# Fitting a helical minibinder to ribosome-binding factor A

A lone tyrosine, the only one in the target, sits on a strand of ribosome-binding factor A from Candidatus Peregrinibacteria. The site around it includes strands bearing arginines and a lysine, a helix with an aspartate near its start, and a C-terminal helix that mixes leucines and an isoleucine with charged residues.

Target sequence: MASSKRPAMIGSVVREVVAPLLRECPRECDMVSLTEVEVSSDLSYATCFISALKVPDQAIVFLKSRLKDIHAHLAKALQIHRIPKVRFRIDPRTERGSRIEQLLQDS

Starting binder, 84 residues: SEEESMLFILALAYIFQRVFPDEDDEEFDVFVELLAAARKAGNREEVIKAVERIVEKRGLSKKKLRKFRRVVRLLRKVLRELEQ

In silico complex, binder last:
């Protein structure tokens, strides 16, 4: 049913809307990047993975506080009937994250 | 230290994402509180105690409490294994 291309195209727009907001993070949030956007196959969710060297916790809090603005910008940019719900997660694909993921699998 | 705090934060975040793949607002708010505790903790015992205290005293539903207790158990496991 869902085309594999449409979630990726929506993800590109989400990245374009979210990435500039990272520069608006408080100064203690500098060095934050948006590493990947995954859109679910049913288009219900857009998951934004955040990489931050110093304060990923503060970056997530800031981005959560901007969700209303993010969704408003997405509504304008995508011009589709239903936009995906944006959520934020810390990107696990660092060396440290891969080790944690392996430990969780062994449980 | 800052390096240890980052370890606690990353472990919590990764565990939370696994246990709560579609979190609601309350679950996310608890997670944020756990992250704040992890940033303040000076060592592994402190972060575990702080996280447990928050989870047990937050007044969560039985279902949510069970899931956050799993987060605490996994945090214990992960931090013990990363000691090396």
């Amino acid at each position: 049913m869902a085309s594999s291309k449409r979630p990726a195209m929506i993800g590109s727009v989400v990245r374009e809307v979210v990435a500039p907001l990272l520069r608006e993070c408080p100064r203690e949030c500098d060095m934050v990047s948006l590493t990947e956007v995954e859109v679910s196959s049913d288009l219900s969710y857009a998951t934004c993975f955040i990489s931050a060297l110093k304060v990923p916790d503060q970056a997530i809090v800031f981005l959560k506080s901007r969700l209303k603005d993010i969704h408003a910008h997405l509504a304008k940019a995508l011009q589709i009937h239903r936009i995906p719900k944006v959520r934020f997660r810390i990107d696990p694909r660092t060396e440290r994250g891969s080790r944690i993921e392996q430990l969780l699998q062994d449980s | 230290s800052e390096e240890e705090s980052m370890l606690f934060i990353l472990a919590l975040a990764y565990i939370f994402q696994r246990v709560f793949p579609d979190e609601d607002d309350e679950e996310f708010d608890v997670f944020v509180e756990l992250l704040a505790a992890a940033r303040k903790a000076g060592n592994r015992e402190e972060v575990i105690k702080a996280v447990e205290r928050i989870v047990e005293k937050r007044g969560l539903s039985k279902k949510k409490l069970r899931k956050f207790r799993r987060v605490v158990r996994l945090l214990r496991k992960v931090l013990r294994e990363l000691e090396q």

All structures and binding outcomes described here were predicted by a model, and none was measured. Each round made one or two swaps in the incumbent, the best binder so far, and was judged against it.

## Round 1

Swapping isoleucine 9 to histidine and leucine 74 to histidine was predicted to impair binding. Ile9, on the binder's first helix, had rested against target Asp57, and Leu74, on its fourth, against target Leu104. The variant could not be placed reliably on the target. Polar rings may have replaced these greasy side chains poorly, though either swap could have been responsible.

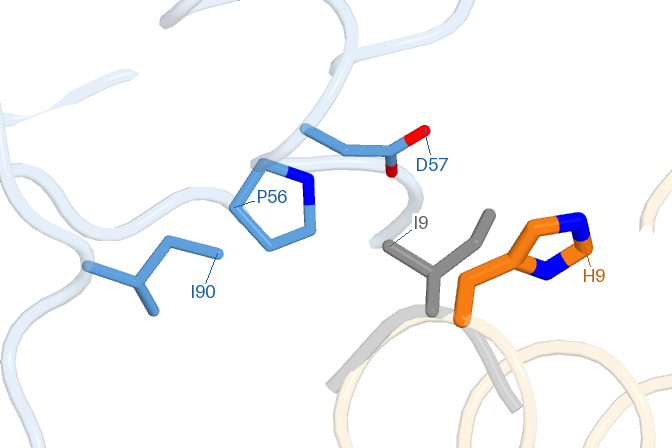
Isoleucine 9 to histidine near target Pro56, Asp57 and Ile90, with the old side chain gray, the new one orange and target residues blue. Throughout, dashed lines are the polar contacts of just the one model drawn; only those that persist from model to model count as bonds in the text.

## Round 2

Computed binding went down with glutamate 3 to leucine and lysine 77 to isoleucine. Binder Glu3 had only grazed target Arg96, while Lys77 had lain against the target's last residue, Ser107. No dependable complex emerged, but both swaps put hydrophobic groups where the partners had been polar, a plausible mismatch.

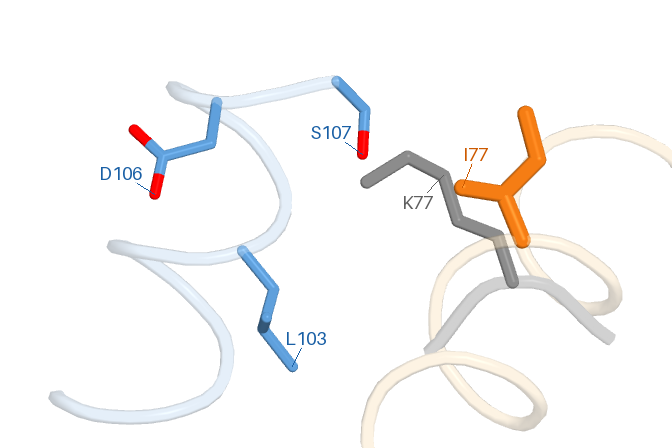
Lysine 77 to isoleucine beside target Leu103, Asp106 and Ser107.

## Round 3

The calculation disfavored isoleucine 9 to valine combined with leucine 10 to glycine. These neighbors had touched target Asp57 and Arg96, respectively, and the variant's position was uncertain. Glycine removes the side chain and tends to loosen a helix, making it the likelier culprit, although it was not tested alone.

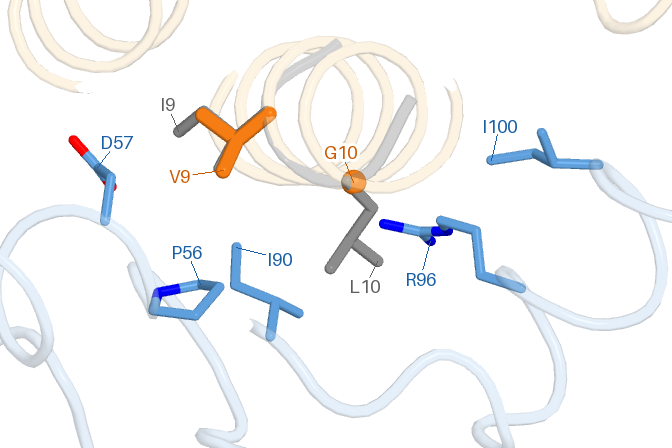
Isoleucine 9 to valine and leucine 10 to glycine among target Pro56, Asp57, Ile90, Arg96 and Ile100.

## Round 4

Together, glutamate 3 to glutamine and leucine 7 to alanine were computed to be unfavorable. Binder Leu7 had leaned on target Arg96, with Glu3 close by. Losing both bulk and a negative charge near that arginine may have hurt, but there was no trustworthy structure to check. The starting design remained the incumbent.

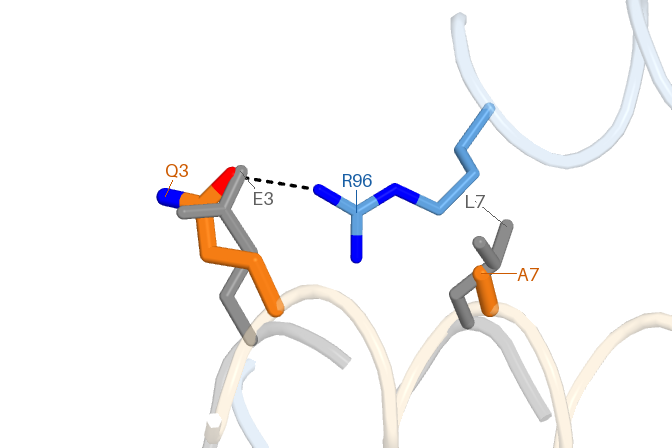
Leucine 7 to alanine and glutamate 3 to glutamine next to target Arg96.

## Round 5

Changing isoleucine 15 to threonine was predicted to improve binding. Both side chains reached target Leu104 from the first helix, so that contact did not explain the gain. Next door, binder Tyr14 moved its hydrogen bond from target Glu101 to the backbone of Asp91 and settled against Ile90 and Asp91. The smaller threonine perhaps allowed this shift. Thr15 was carried forward.

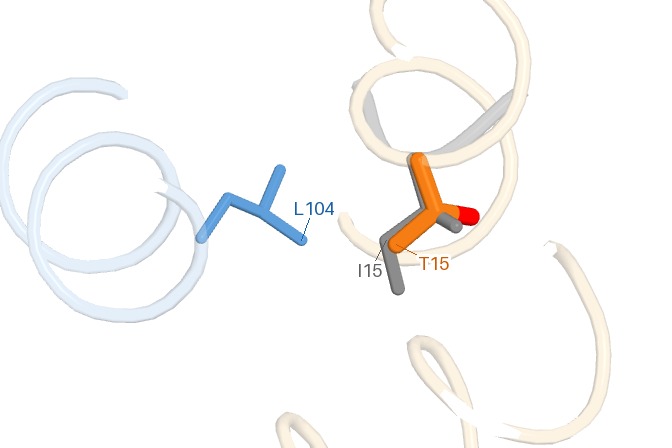
Isoleucine 15 to threonine beside target Leu104.

## Round 6

With glutamate 23 to proline, computed binding fell sharply. Glu23, in the loop after the binder's first helix, had formed a salt bridge with target Arg89. The model found no convincing placement for the variant. Proline removes the charge and restricts the backbone, and either effect could have disturbed this loop's fit against the target's strand.

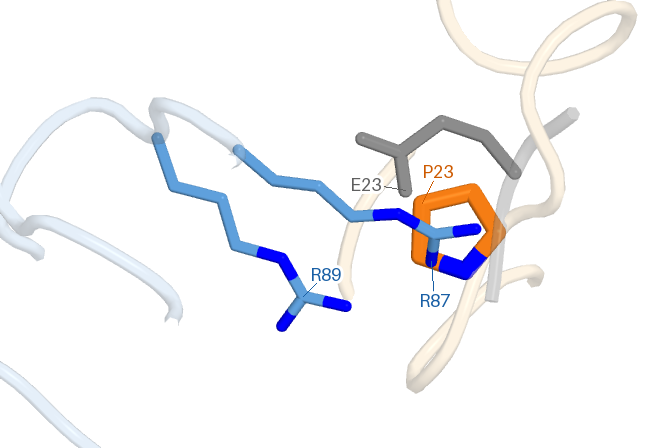
Glutamate 23 to proline near target Arg87 and Arg89.

## Round 7

The swap of leucine 35 to lysine was strongly disfavored by the calculation. From the binder's second helix, Leu35 had nestled against target Asp57 and Ile60. A lysine might seem a natural partner for the aspartate, yet the complex became uncertain. The cost of partly burying a charge beside Ile60 probably outweighed any attraction.

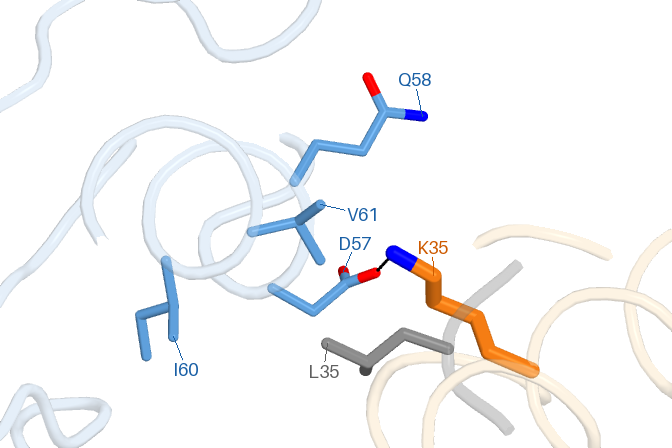
Leucine 35 to lysine facing target Asp57, Gln58, Ile60 and Val61.

## Round 8

Computed binding went up with leucine 65 to arginine and leucine 82 to methionine. Binder position 65, on the fourth helix, had no lasting target contact before or after. Near the binder's tail, Leu82 had touched target Ile100 and Leu103, whereas Met82 touched Arg99 and Leu103. Flexible methionine may have suited that edge, but the two effects were not separated. Both swaps were kept.

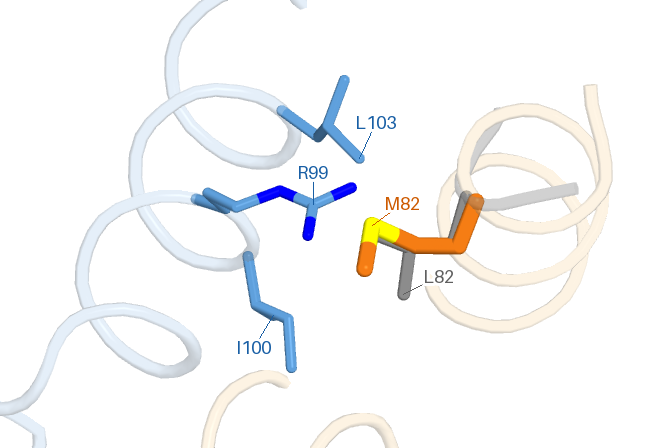
Leucine 82 to methionine alongside target Arg99, Ile100 and Leu103.

## Round 9

Changing arginine 18 to valine was predicted to impair binding severely. Arg18, late in the binder's first helix, had spanned target Leu104 and Gln105, while valine reached only Leu104. Farther away, binder Arg39 and Lys77 lost hydrogen bonds to the target backbone, and Leu35 left target Ile60. These scattered losses suggested that branched valine, a poor helix former, had shifted how the binder sat.

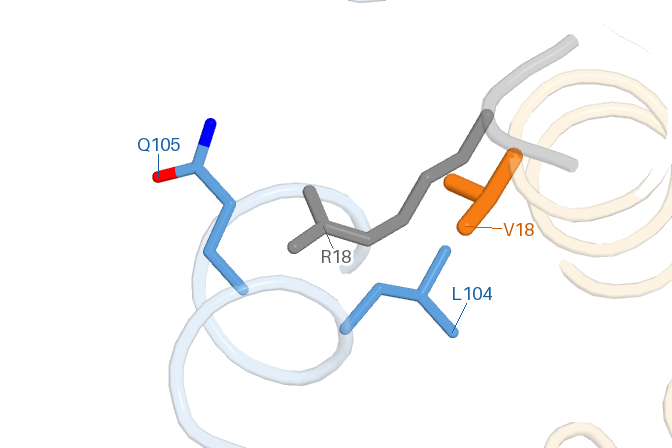
Arginine 18 to valine beside target Leu104 and Gln105.

## Round 10

Pairing arginine 39 to tryptophan with valine 78 to alanine was computed to be highly unfavorable. On the binder's second helix, Arg39 had made a salt bridge with target Asp57 and a hydrogen bond to the Lys54 backbone. Binder Val78 had fitted among target Ile100, Leu103 and Leu104. No reliable arrangement was found, possibly because a polar anchor and a hydrophobic one were disturbed at once.

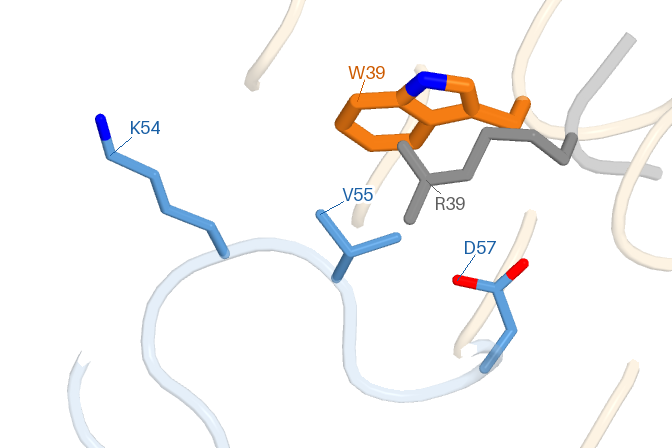
Arginine 39 to tryptophan near target Lys54, Val55 and Asp57.

## Round 11

Swapping leucine 10 to lysine and arginine 39 to glutamine sent computed binding far down. Binder Leu10 had lain against target Arg96, where lysine would bring like charges together, and glutamine could not keep the salt bridge to target Asp57. With the variant's placement in doubt, this round could not distinguish those explanations.

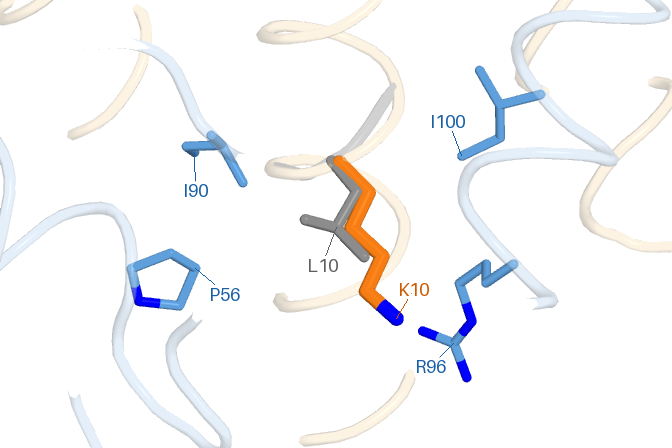
Leucine 10 to lysine, laid onto the earlier design's pose, with target Pro56, Ile90, Arg96 and Ile100.

## Round 12

The combination of leucine 10 to phenylalanine and leucine 74 to tyrosine was disfavored by the calculation. Phe10 kept target Arg96 and added Pro56 and Ile90, while Tyr74 stayed on target Leu104. Binder Arg18 gained a salt bridge to target Glu101, but binder Lys77 lost its hydrogen bond to target Leu103 and Val78 lost its packing there. The larger rings may have nudged the fourth helix away.

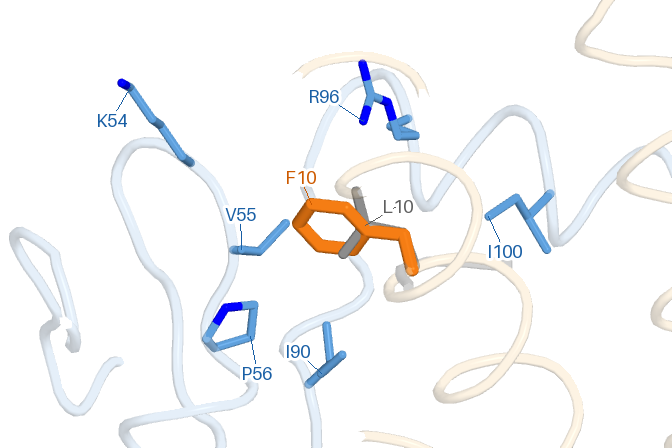
Leucine 10 to phenylalanine among target residues including Pro56, Ile90 and Arg96.

## Round 13

Computed binding dropped steeply after methionine 6 to tyrosine and alanine 13 to threonine. On the binder's first helix, Met6 had covered target Lys54 and Pro56, and Ala13 had sat against target Ile90. Both replacements were bulkier, so crowding was plausible, though the modelled complex was too uncertain to show it.

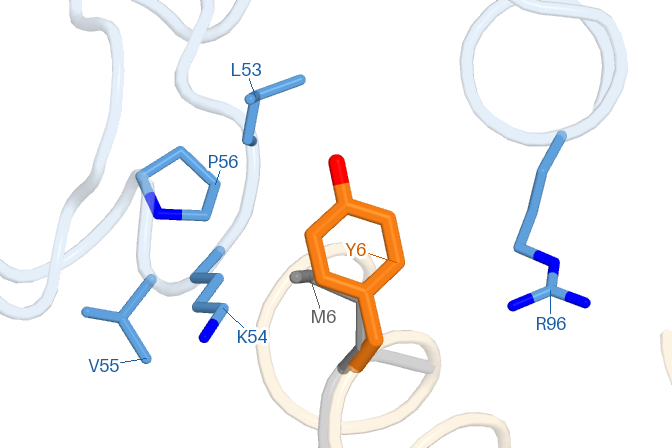
Methionine 6 to tyrosine near target Leu53, Lys54, Val55, Pro56 and Arg96.

## Round 14

Together, isoleucine 9 to alanine and tyrosine 14 to leucine were computed to be favorable. Ala9 scarcely reached target Asp57. Leu14 retained target Ile90, Gly97 and Ile100 but gave up Pro92 and the hydrogen bond to Asp91. Binder Leu10 now met target Ile90 and Ile100, although binder Ala13 left Ile90 and Asp22 lost its salt bridge to target Arg87. Smaller side chains may have let the first helix reseat. Both swaps joined the incumbent.

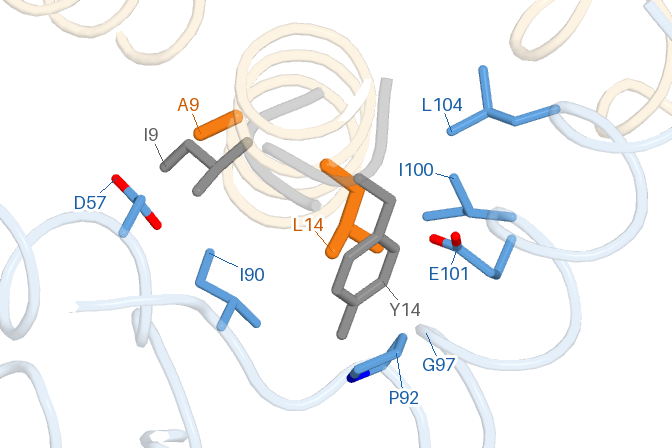
Tyrosine 14 to leucine and isoleucine 9 to alanine, with target residues including Asp57, Ile90, Gly97 and Ile100.

## Round 15

The calculation favored alanine 11 to methionine with proline 21 to phenylalanine. Met11 touched target Ile100, as alanine had. In the binder's loop, Phe21 preserved the backbone hydrogen bonds to target Arg87 and Arg89 and laid its ring against Tyr45 and Arg87. Binder Phe20 gained a backbone hydrogen bond to target Arg89, and Asp22 reached target Lys85. Aromatic packing may have steadied the loop, though methionine could also have contributed. Both were retained.

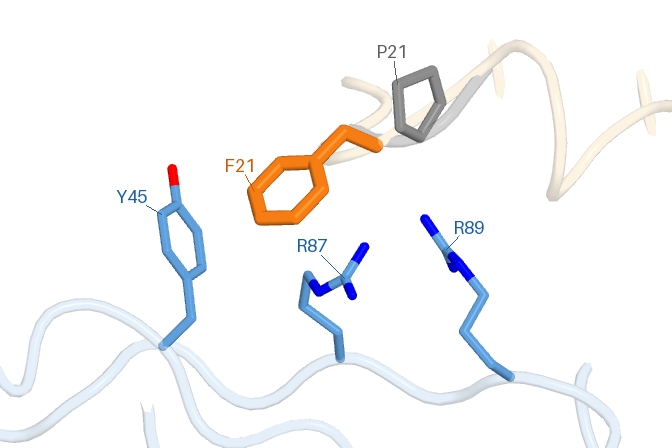
Proline 21 to phenylalanine beside target Tyr45, Arg87 and Arg89.

## Round 16

Swapping phenylalanine 21 to tyrosine and leucine 35 to valine was predicted to impair binding. Tyr21 kept only the backbone hydrogen bond to target Arg87, losing the ring packing and the bond to Arg89. Val35 merely brushed target Asp57 and Gln58, where leucine had rested on Asp57. Either the added hydroxyl or the shortened reach could have accounted for the decline.

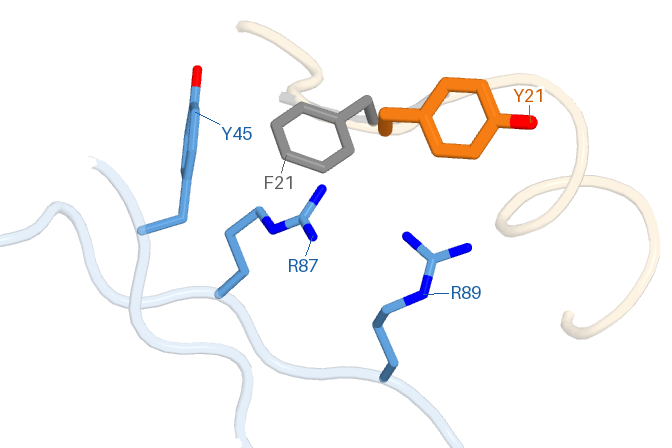
Phenylalanine 21 to tyrosine beside target Tyr45, Arg87 and Arg89.

## Round 17

Computed binding was essentially unchanged by arginine 18 to alanine and arginine 39 to glutamine, so the incumbent stayed. Ala18 lost the salt bridge to target Glu101 and nearly all contact with Leu104 and Gln105. Gln39 replaced the salt bridge to target Asp57 with a hydrogen bond. Neither arginine therefore seemed indispensable, which pointed toward valine itself in round 9 and Lys10 in round 11, although the incumbent had since changed.

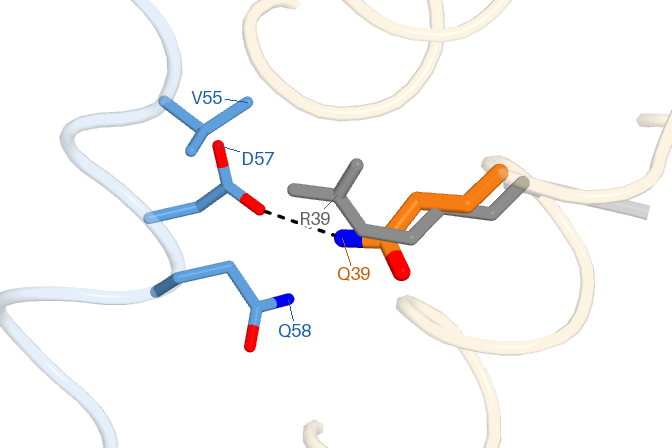
Arginine 39 to glutamine near target Val55, Asp57 and Gln58.

## Round 18

Changing leucine 14 to isoleucine made little difference to predicted binding. Isoleucine held on to target Ile100 and exchanged Ile90 and Gly97 for Glu101, while binder Arg18 slipped off target Gln105. The position apparently tolerated either hydrophobic shape, and Leu14 stayed.

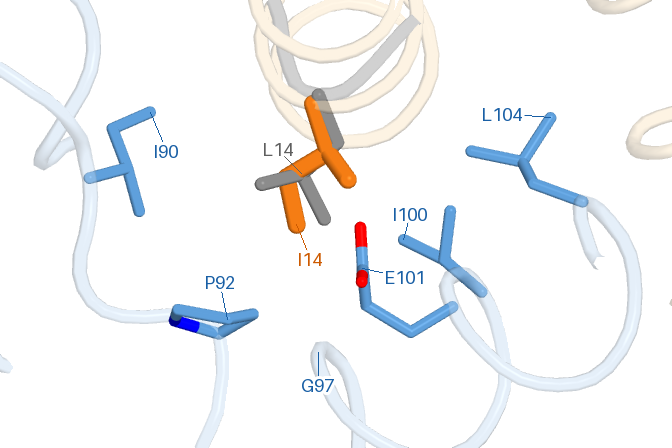
Leucine 14 to isoleucine among target residues including Ile90, Gly97, Ile100 and Glu101.

## Round 19

The pair leucine 14 to glutamine and arginine 39 to histidine was predicted to improve binding. Gln14 traded target Ile90 for Pro92, stayed against Gly97 and Ile100, and added hydrogen bonds to Glu101 and the Gly97 backbone. His39 remained on target Val55 and hydrogen bonded to Asp57 and Gln58 in place of the salt bridge. Each combined packing with polar bonding, so either may have driven the gain. Both were kept.

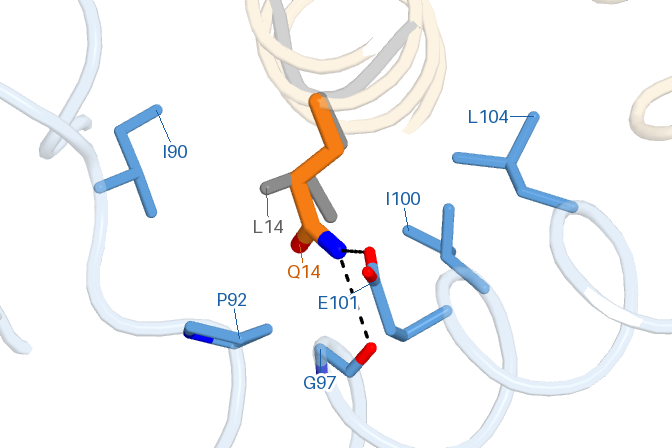
Leucine 14 to glutamine among target residues including Pro92, Gly97, Ile100 and Glu101.

## The final design and the target's preferences

The incumbent after round 19 was the best overall, with predicted binding far better than at the start. It carried Ala9, Met11, Gln14, Thr15, Phe21, His39, Arg65 and Met82.

Final sequence: SEEESMLFALMLAQTFQRVFFDEDDEEFDVFVELLAAAHKAGNREEVIKAVERIVEKRGLSKKKRRKFRRVVRLLRKVLREMEQ

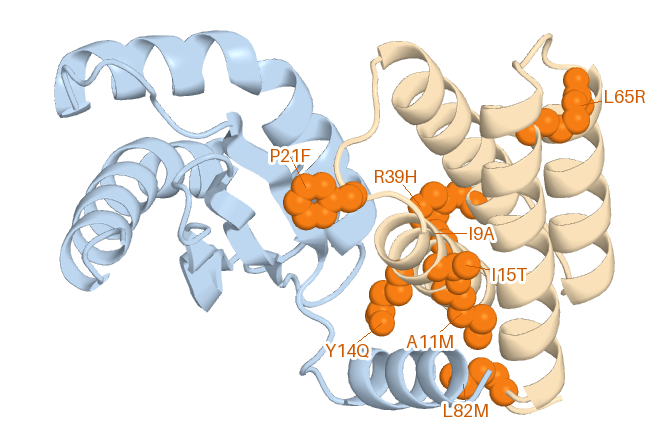
The whole final complex, with the target pale blue, the binder pale orange and side chains that differ from the start as orange spheres.

The predictions favored a mostly aliphatic surface against target Ile100, Leu103 and Leu104, supplied by binder Leu10, Met11, Thr15, Leu74, Val78 and Met82. At its rim, binder position 14 accepted leucine or isoleucine, but the best design used a glutamine that both packed and hydrogen bonded. Along the target's strands, the favored binder loop offered backbone hydrogen bonds, Phe21 against target Tyr45, and acidic Asp22 and Glu23 toward target Lys85 and Arg89. Near target Asp57, the calculation preferred leucine at binder position 35 and a hydrogen-bonding side chain at 39, which did not need a positive charge.

The clearest things to avoid were valine at binder position 18, proline at 23 and lysine at 35, each strongly disfavored alone. Paired swaps argued more tentatively against replacing Leu10 or Leu74, shrinking Leu7 or Val78, enlarging Met6 or Ala13, and placing tyrosine at 21 or tryptophan at 39.